Designing a minibinder against C. elegans lec-7

Target, the probable galaptin lec-7 of Caenorhabditis: MYVIENPKVPSVYQIEENLKAGVEIEVNGAVLHGNDRDFAIELLSGTNIVLHVKFEFNGEHSIVLNSLINGEWGPQLRHSHFLKRHDPFHVRIYVHEGYYNITVNSDLLVEFDHRFPVVAVQGIGIKGSVDIESIVFKGYEFKTEWKKRHAIVNEAVCEAYDTVTNAPSVVQIEGTQHY

Starting binder, 73 residues: MSIFVAGFSRDVRWAIRRAKELKPEGKDEIAKFIARAWIQDIADAAASRSSDSDESFREFAEKRIQKFPEALS

Modelled complex:
């Protein structure tokens, strides 16, 4: 396995090998203390957000899943969560042939059907009011390029990532005018 | 229809196949999204063909793209 310890937030880390079925990504962290408690974990391919997992705390405690592909937000999935300030959490993203299995602690399991080629996922982004203890990659052989790599956070990419408009918690598809 | 749409990128071919797979599984909303999100890439790939048959080929591809949204409504 490969472990990124205490990554910066916000940040984008390059995934060194193409994502594939059988890979698992684990994100361990804690919700920060403060009024803005929302955070997101995202799988990225260029300007696309292949998988968007947003934890909302204002109003209902919801986990919102979606994708932004070629400038278009897709159908959202929404689930409740019970995380509170300072709560530790464990998010597991397991890649199946047809979908991602997303597990939040032991309480939630979501299947998110693939909307973008898995092999084209290039990075993992984390942003918002969250402290991350670790990001763990499993299911690769972890060849020389993983072991030689010092985790280089591209600071210009991280600054741009932080300033990108946050994905809406609800995608409103106006009538038929978008066709 | 015997003519294969050659020259599409792997990602575009994936999108077309994925939308077709999801429709019979009752996941029409996701299939429609994929068709809409990739429609310009499909059109661009068809238009980038450099043969005299490219215009009729593009018209064929565009008709198939348009049927994805209608088939999901």
């Amino acid at each position: 396995m490969y472990v990124i310890e205490n990554p910066k937030v916000p940040s984008v880390y390059q995934i060194e090998e193409n994502l594939k079925a059988g890979v698992e990504i684990e994100v361990n962290g804690a919700v920060l203390h403060g009024n803005d408690r929302d955070f997101a974990i995202e799988l990225l391919s260029g300007t696309n957000i292949v998988l968007h997992v947003k934890f909302e705390f204002n109003g209902e405690h919801s986990i919102v899943l979606n994708s932004l592909i070629n400038g278009e937000w897709g159908p959202q999935l929404r689930h409740s969560h019970f995380l509170k300030r300072h709560d530790p959490f464990h998010v597991r993203i397991y890649v199946h042939e047809g979908y991602y299995n997303i597990t939040v602690n032991s309480d939630l399991l979501v299947e998110f059907d693939h909307r973008f080629p898995v092999v084209a996922v290039q990075g993992i982004g984390i942003k918002g009011s969250v402290d991350i203890e670790s990001i763990v990659f499993k299911g690769y052989e972890f060849k020389t390029e993983w072991k030689k790599r010092h985790a280089i956070v591209n600071e210009a990419v991280c600054e741009a990532y932080d300033t990108v408009t946050n994905a809406p918690s609800v995608v409103q598809i106006e009538g038929t005018q978008h066709y | 229809m015997s003519i294969f749409v050659a020259g599409f990128s792997r990602d575009v071919r994936w999108a077309i196949r994925r939308a077709k797979e999801l429709k019979p599984e009752g996941k029409d909303e996701i299939a429609k999204f994929i068709a809409r999100a990739w429609i310009q890439d499909i059109a661009d790939a068809a238009a980038s063909r450099s043969s005299d048959s490219d215009e009729s080929f593009r018209e064929f591809a565009e008709k198939r793209i348009q049927k994805f949204p209608e088939a999901l409504s």

The site spans two stretches of the target, I69 to P75 and D113 to P117, both mostly loop. The starting binder meets them with its first two helices. All structures and outcomes here are computed, with a model's assessment of the interface standing in for measurement. Each mutant is made from the incumbent, the best design so far, and compared with it.

I30→E/R36→Y comes out far behind the starting design in the prediction, and both changes are dropped. In helix 2, binder I30 lies against target D113 and R115, while binder R36 forms a salt bridge with target E72. The mutant has no reliable placement. An acid near target D113 may be repelled, but the changes cannot be separated.

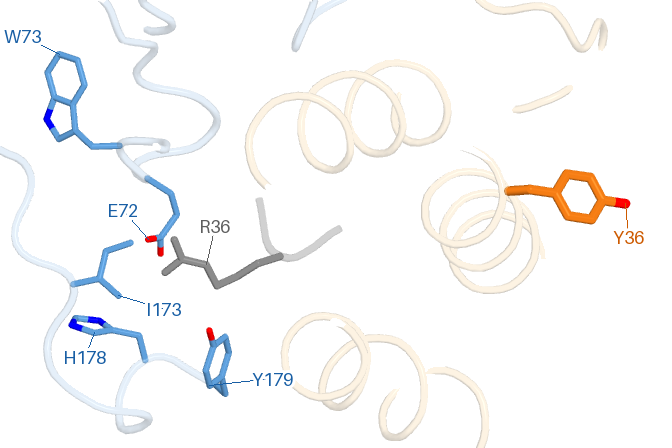
R36→Y overlaid on the earlier pose near target E72 and W73, with the old side chain gray, the new one orange and target residues blue. Each close-up shows one of several predicted models, with close polar atoms joined by dashes; the text follows the consensus of the predictions, so the two can differ.

F33→Y/P69→E comes out ahead and becomes the incumbent. Binder F33, in helix 2, rests on target I69, E72 to P75 and R115. Tyrosine keeps these contacts and adds hydrogen bonds to target S67 and the backbone of S67, I69, E72 and G74, while the pose shifts. Its hydroxyl plausibly suits this polar pocket. Binder position 69, in helix 3, has no lasting contact, though its contribution is not excluded.

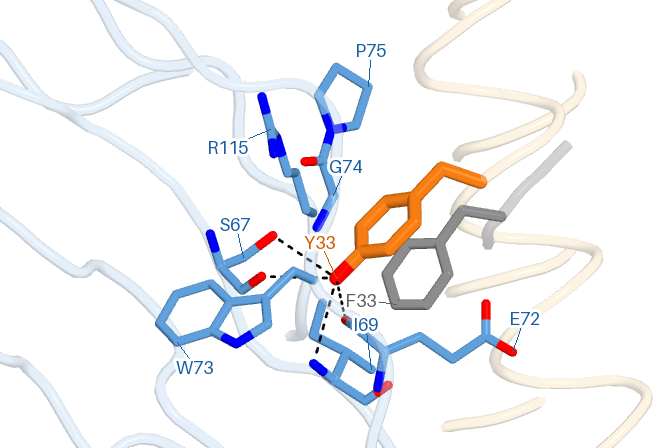
F33→Y among target S67, I69, E72 to P75 and R115.

With Y33→Q/D41→W, the prediction falls far behind and the incumbent stays. No dependable pose emerges. Glutamine gives up the ring that fills the pocket, and tryptophan adds bulk where binder D41 only grazes target N70. Either could be responsible.

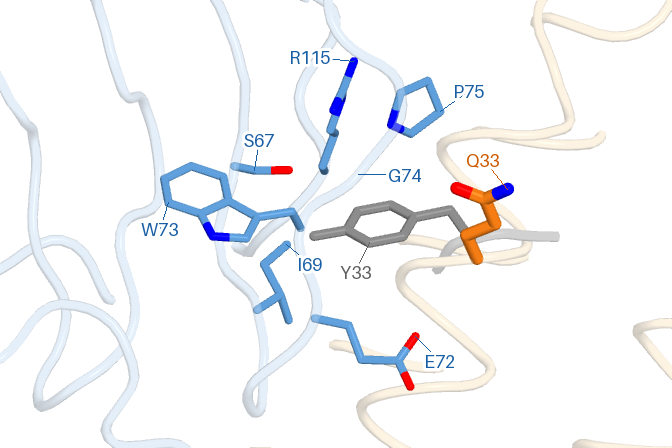
Y33→Q overlaid on the earlier pose beside target S67, I69, E72 to P75 and R115.

W14→F/A37→N/D44→F also finishes far behind and is discarded. Binder W14, in helix 1, covers target H114 to P117. Binder A37 sits against target I69 and bonds to N70 through backbone, while binder D44 makes no regular contact. The model cannot place the mutant with confidence, so crowding by the larger asparagine is only one possibility.

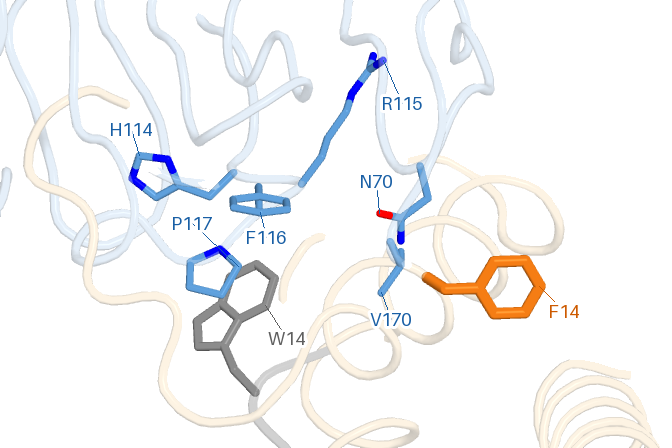
W14→F overlaid on the earlier pose near target H114 to P117.

I3→E/G7→L/P24→R/D52→S moves ahead in the prediction, and all four changes are kept. None of these positions holds a steady contact before or after, and binder A37 loses its bond to target N70, so contacts do not explain the gain. Replacing glycine and proline may stabilize helix 1.

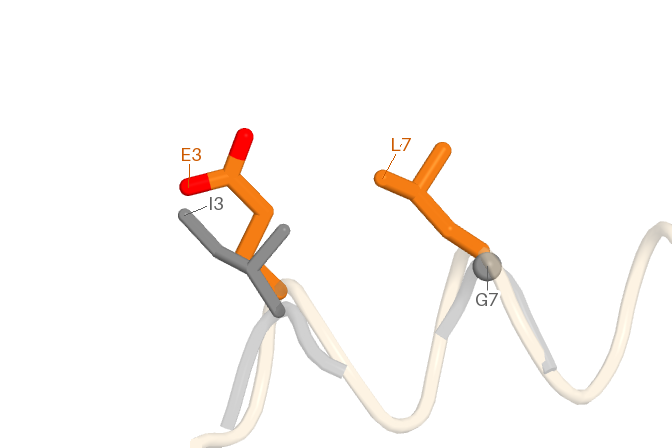
G7→L and I3→E, with no target residue close enough to draw.

W38→F/A71→V comes out ahead and takes over as incumbent. Either ring at binder position 38, in helix 2, contacts target F116, and binder position 71, in helix 3, stays off the interface. Binder R10 now reaches target V119, and binder A37 regains its bond to target N70. The smaller ring may let the helices settle closer, although the valine could also contribute.

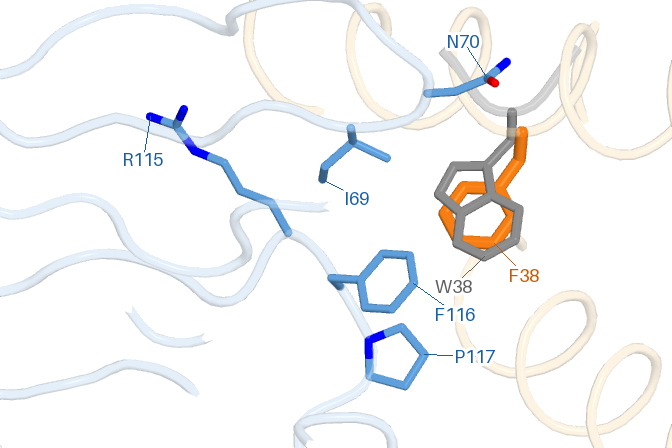
W38→F near target I69, N70 and R115 to P117.

The prediction puts L7→F/E29→G far behind, and neither change is kept. Binder E29 leans on target P75, which glycine hardly reaches, and glycine may also loosen helix 2. Binder position 7 still has no steady contact, but binder R10 loses target V119.

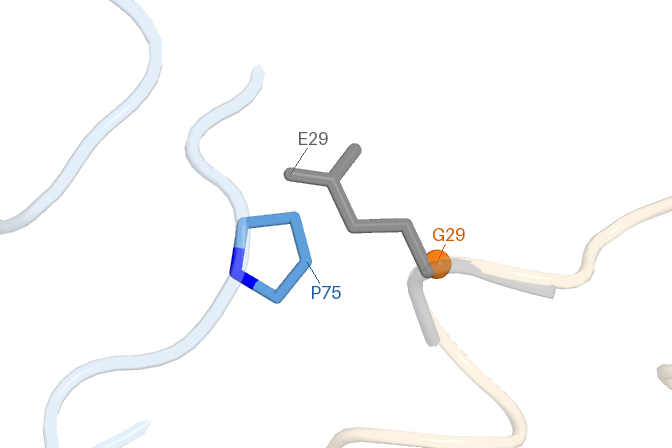
E29→G beside target P75.

R10→H/D11→S/K27→R/I30→V lands far behind, leaving the incumbent in place. In helix 1, binder position 10 trades target V119 for a glancing contact with Y179, and position 11 nearly loses target P117. The loop arginine keeps the salt bridge to target D113 and the valine still meets R115, but binder Y33 loses its bond to the target G74 backbone. Several small losses may add up.

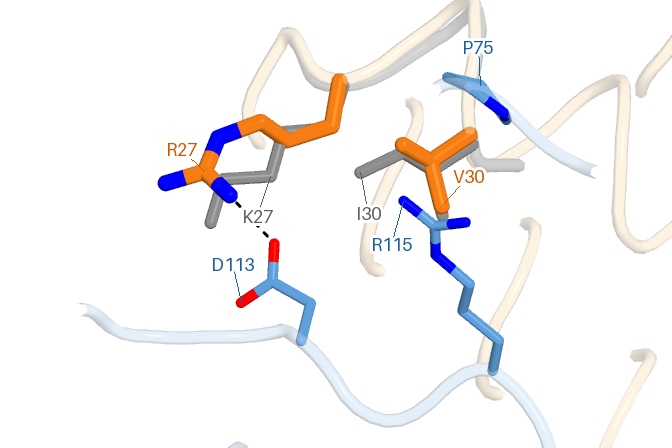
I30→V and K27→R near target P75, D113 and R115.

E29→P/R36→K comes out about level and is not adopted. The binder's proline only brushes target P75, and its lysine does not maintain the salt bridge to target E72. Neither original contact therefore seems essential, and losing them is unlikely to be the whole explanation for earlier setbacks.

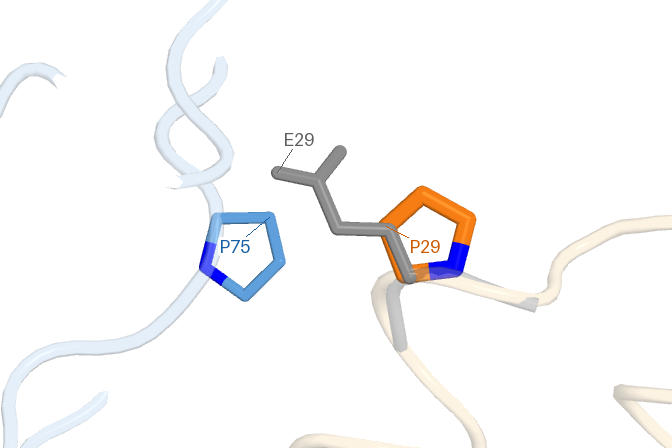
E29→P beside target P75.

W14→V/K27→E/Q40→Y/D41→A drops far behind in the prediction and is set aside. It has no trustworthy pose. The changes remove the binder's ring over target H114 to P117, alter both binder residues touching target N70, and turn the salt-bridge partner of target D113 into an acid. Repulsion is plausible, but no single change can be blamed.

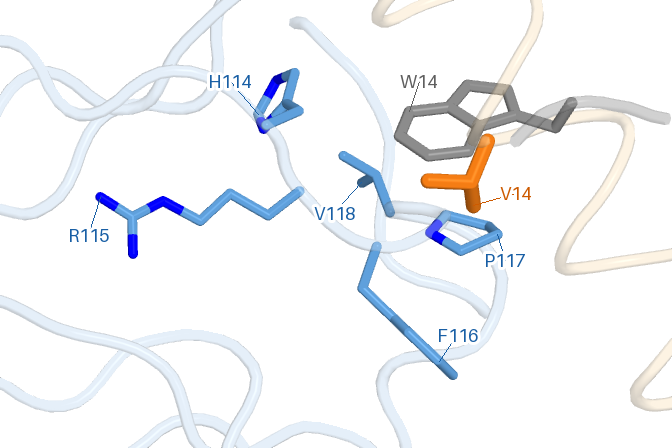
W14→V overlaid on the earlier pose near target H114 to V118.

I30→Q/D41→A comes out ahead, giving a new incumbent with a shifted pose. Binder position 30 moves from target R115 to P75, and position 41 from target N70 to F116 and P117, a nonpolar patch that should suit alanine. Helix 1 also engages differently. Binder E3 gains a hydrogen bond to target N18 and a salt bridge to K20, and binder F4 reaches target V119. Meanwhile, binder R10 leaves target V119, and binder W14 leaves target R115 and F116.

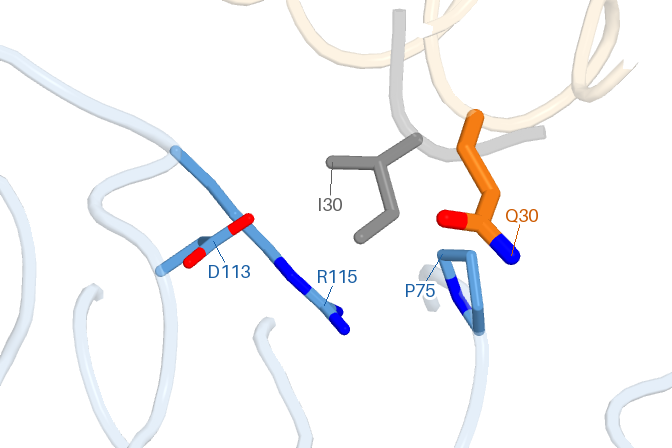
I30→Q near target P75, D113 and R115.

W14→V/A37→S/A45→V pulls ahead in the prediction and is carried forward. Binder S37 keeps alanine's contact with target I69 and adds a hydrogen bond to the target R115 backbone, a likely benefit of a small polar side chain. Binder W14, by now against target G98, D113 and H114, gives way to a valine that just skims E97 and G98. The earlier pose shift may have made the ring dispensable. Binder R18 now packs against target D113, binder A41 loses target F116, and binder V45 has no lasting contact.

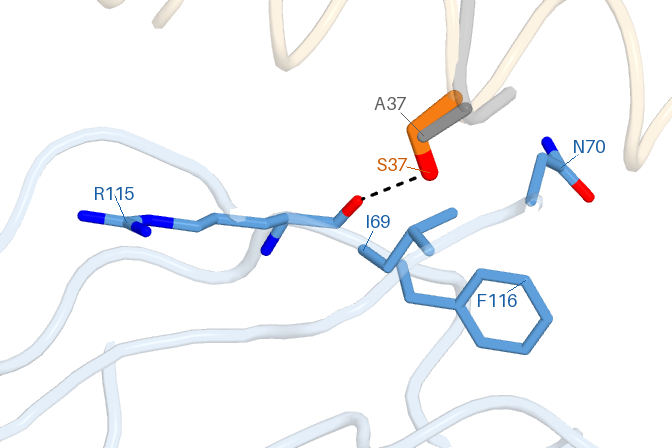
A37→S among target I69, N70, R115 and F116.

E3→M/F8→H/F38→L ends up far behind and is rejected, with no convincing placement on the target. In the incumbent, binder E3 bonds to target N18, binder F8 covers target P117 and V119, and binder F38 spans target R115 to P117. The mutant may weaken all of these holds at once.

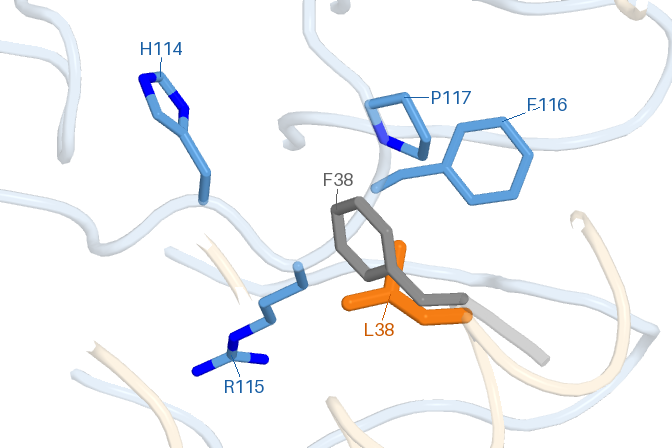
F38→L overlaid on the earlier pose near target H114 to P117.

R36→M/F38→L likewise trails far behind, so the incumbent stands. The binder's methionine loses the salt bridge to target E72, and its leucine retains only target P117. Binder S37 also loses its bond to target R115. New contacts from binder Q40 to target I69 and N70, and from binder A41 to target F116, do not compensate. Since the salt bridge was lost earlier without a clear cost, the missing ring is the likelier cause.

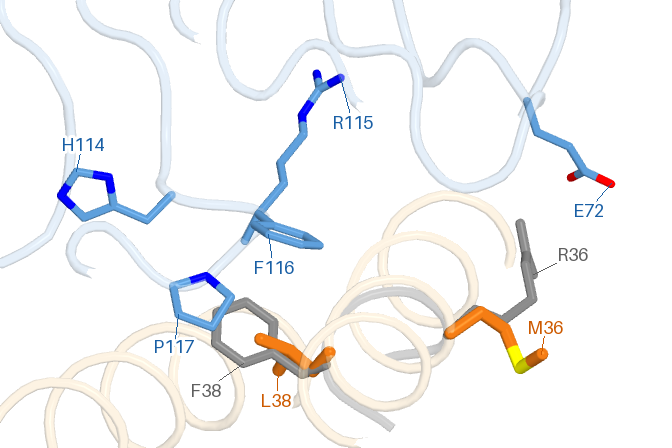
F38→L and R36→M near target E72 and H114 to P117.

R10→H/Y33→H runs roughly even in the prediction and does not replace the incumbent. Binder H10 forms a hydrogen bond to target E97, which arginine only grazed. Binder H33 still bonds to target S67 and lies against I69, G74, P75 and R115, but loses tyrosine's backbone bonds and its packing on E72 and W73. A smaller polar ring may suffice, or the two changes may offset each other.

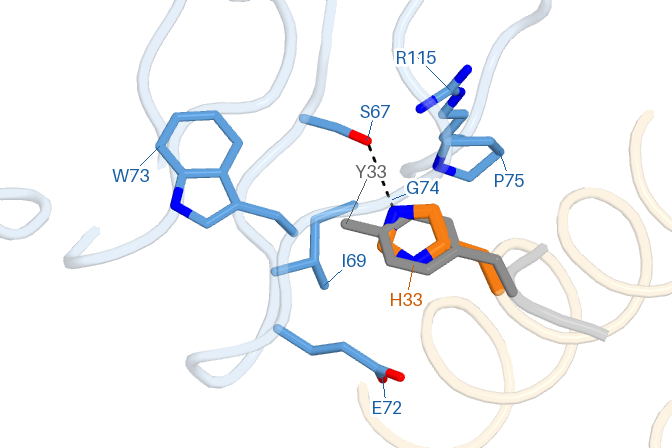
Y33→H among target S67, I69, E72 to P75 and R115.

The best design overall is the incumbent produced by W14→V/A37→S/A45→V. It comes out far ahead of the start in the prediction, with a confidently modelled interface.

Final binder: MSEFVALFSRDVRVAIRRAKELKREGKDEQAKYIARSFIQAIADVAASRSSSSDESFREFAEKRIQKFEEVLS

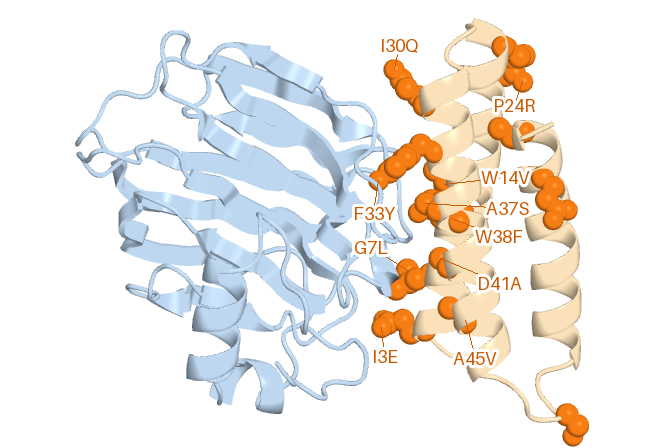
The final complex, with the target pale blue, the binder pale orange and side chains that differ from the start as orange spheres.

The predictions favor an interface centered on binder helix 2. Position 33 takes a ring that can hydrogen bond in the pocket at target S67, I69 and E72 to P75, with tyrosine making the fullest contact. Position 38 suits phenylalanine against target R115 to P117. Small residues fit nearby, serine at 37 for the target R115 backbone and alanine at 41 for target P117, while a neutral glutamine at 30 meets target P75.

Helix 1 extends the interface. Binder F4, L7 and F8 offer nonpolar surface around target V119, binder D11 bonds to the backbone of target V118 and V119, and binder E3 and R18 pair with target N18 and D113, respectively. The tryptophan at binder position 14 and the salt bridge to target E72 appear optional.

The predictions argue against leucine at binder position 38 and, more tentatively, against losing the ring at 33, glycine at 29, larger side chains at 37 and 41, and acids facing target D113. Every mutant combines changes, so these preferences remain inferences.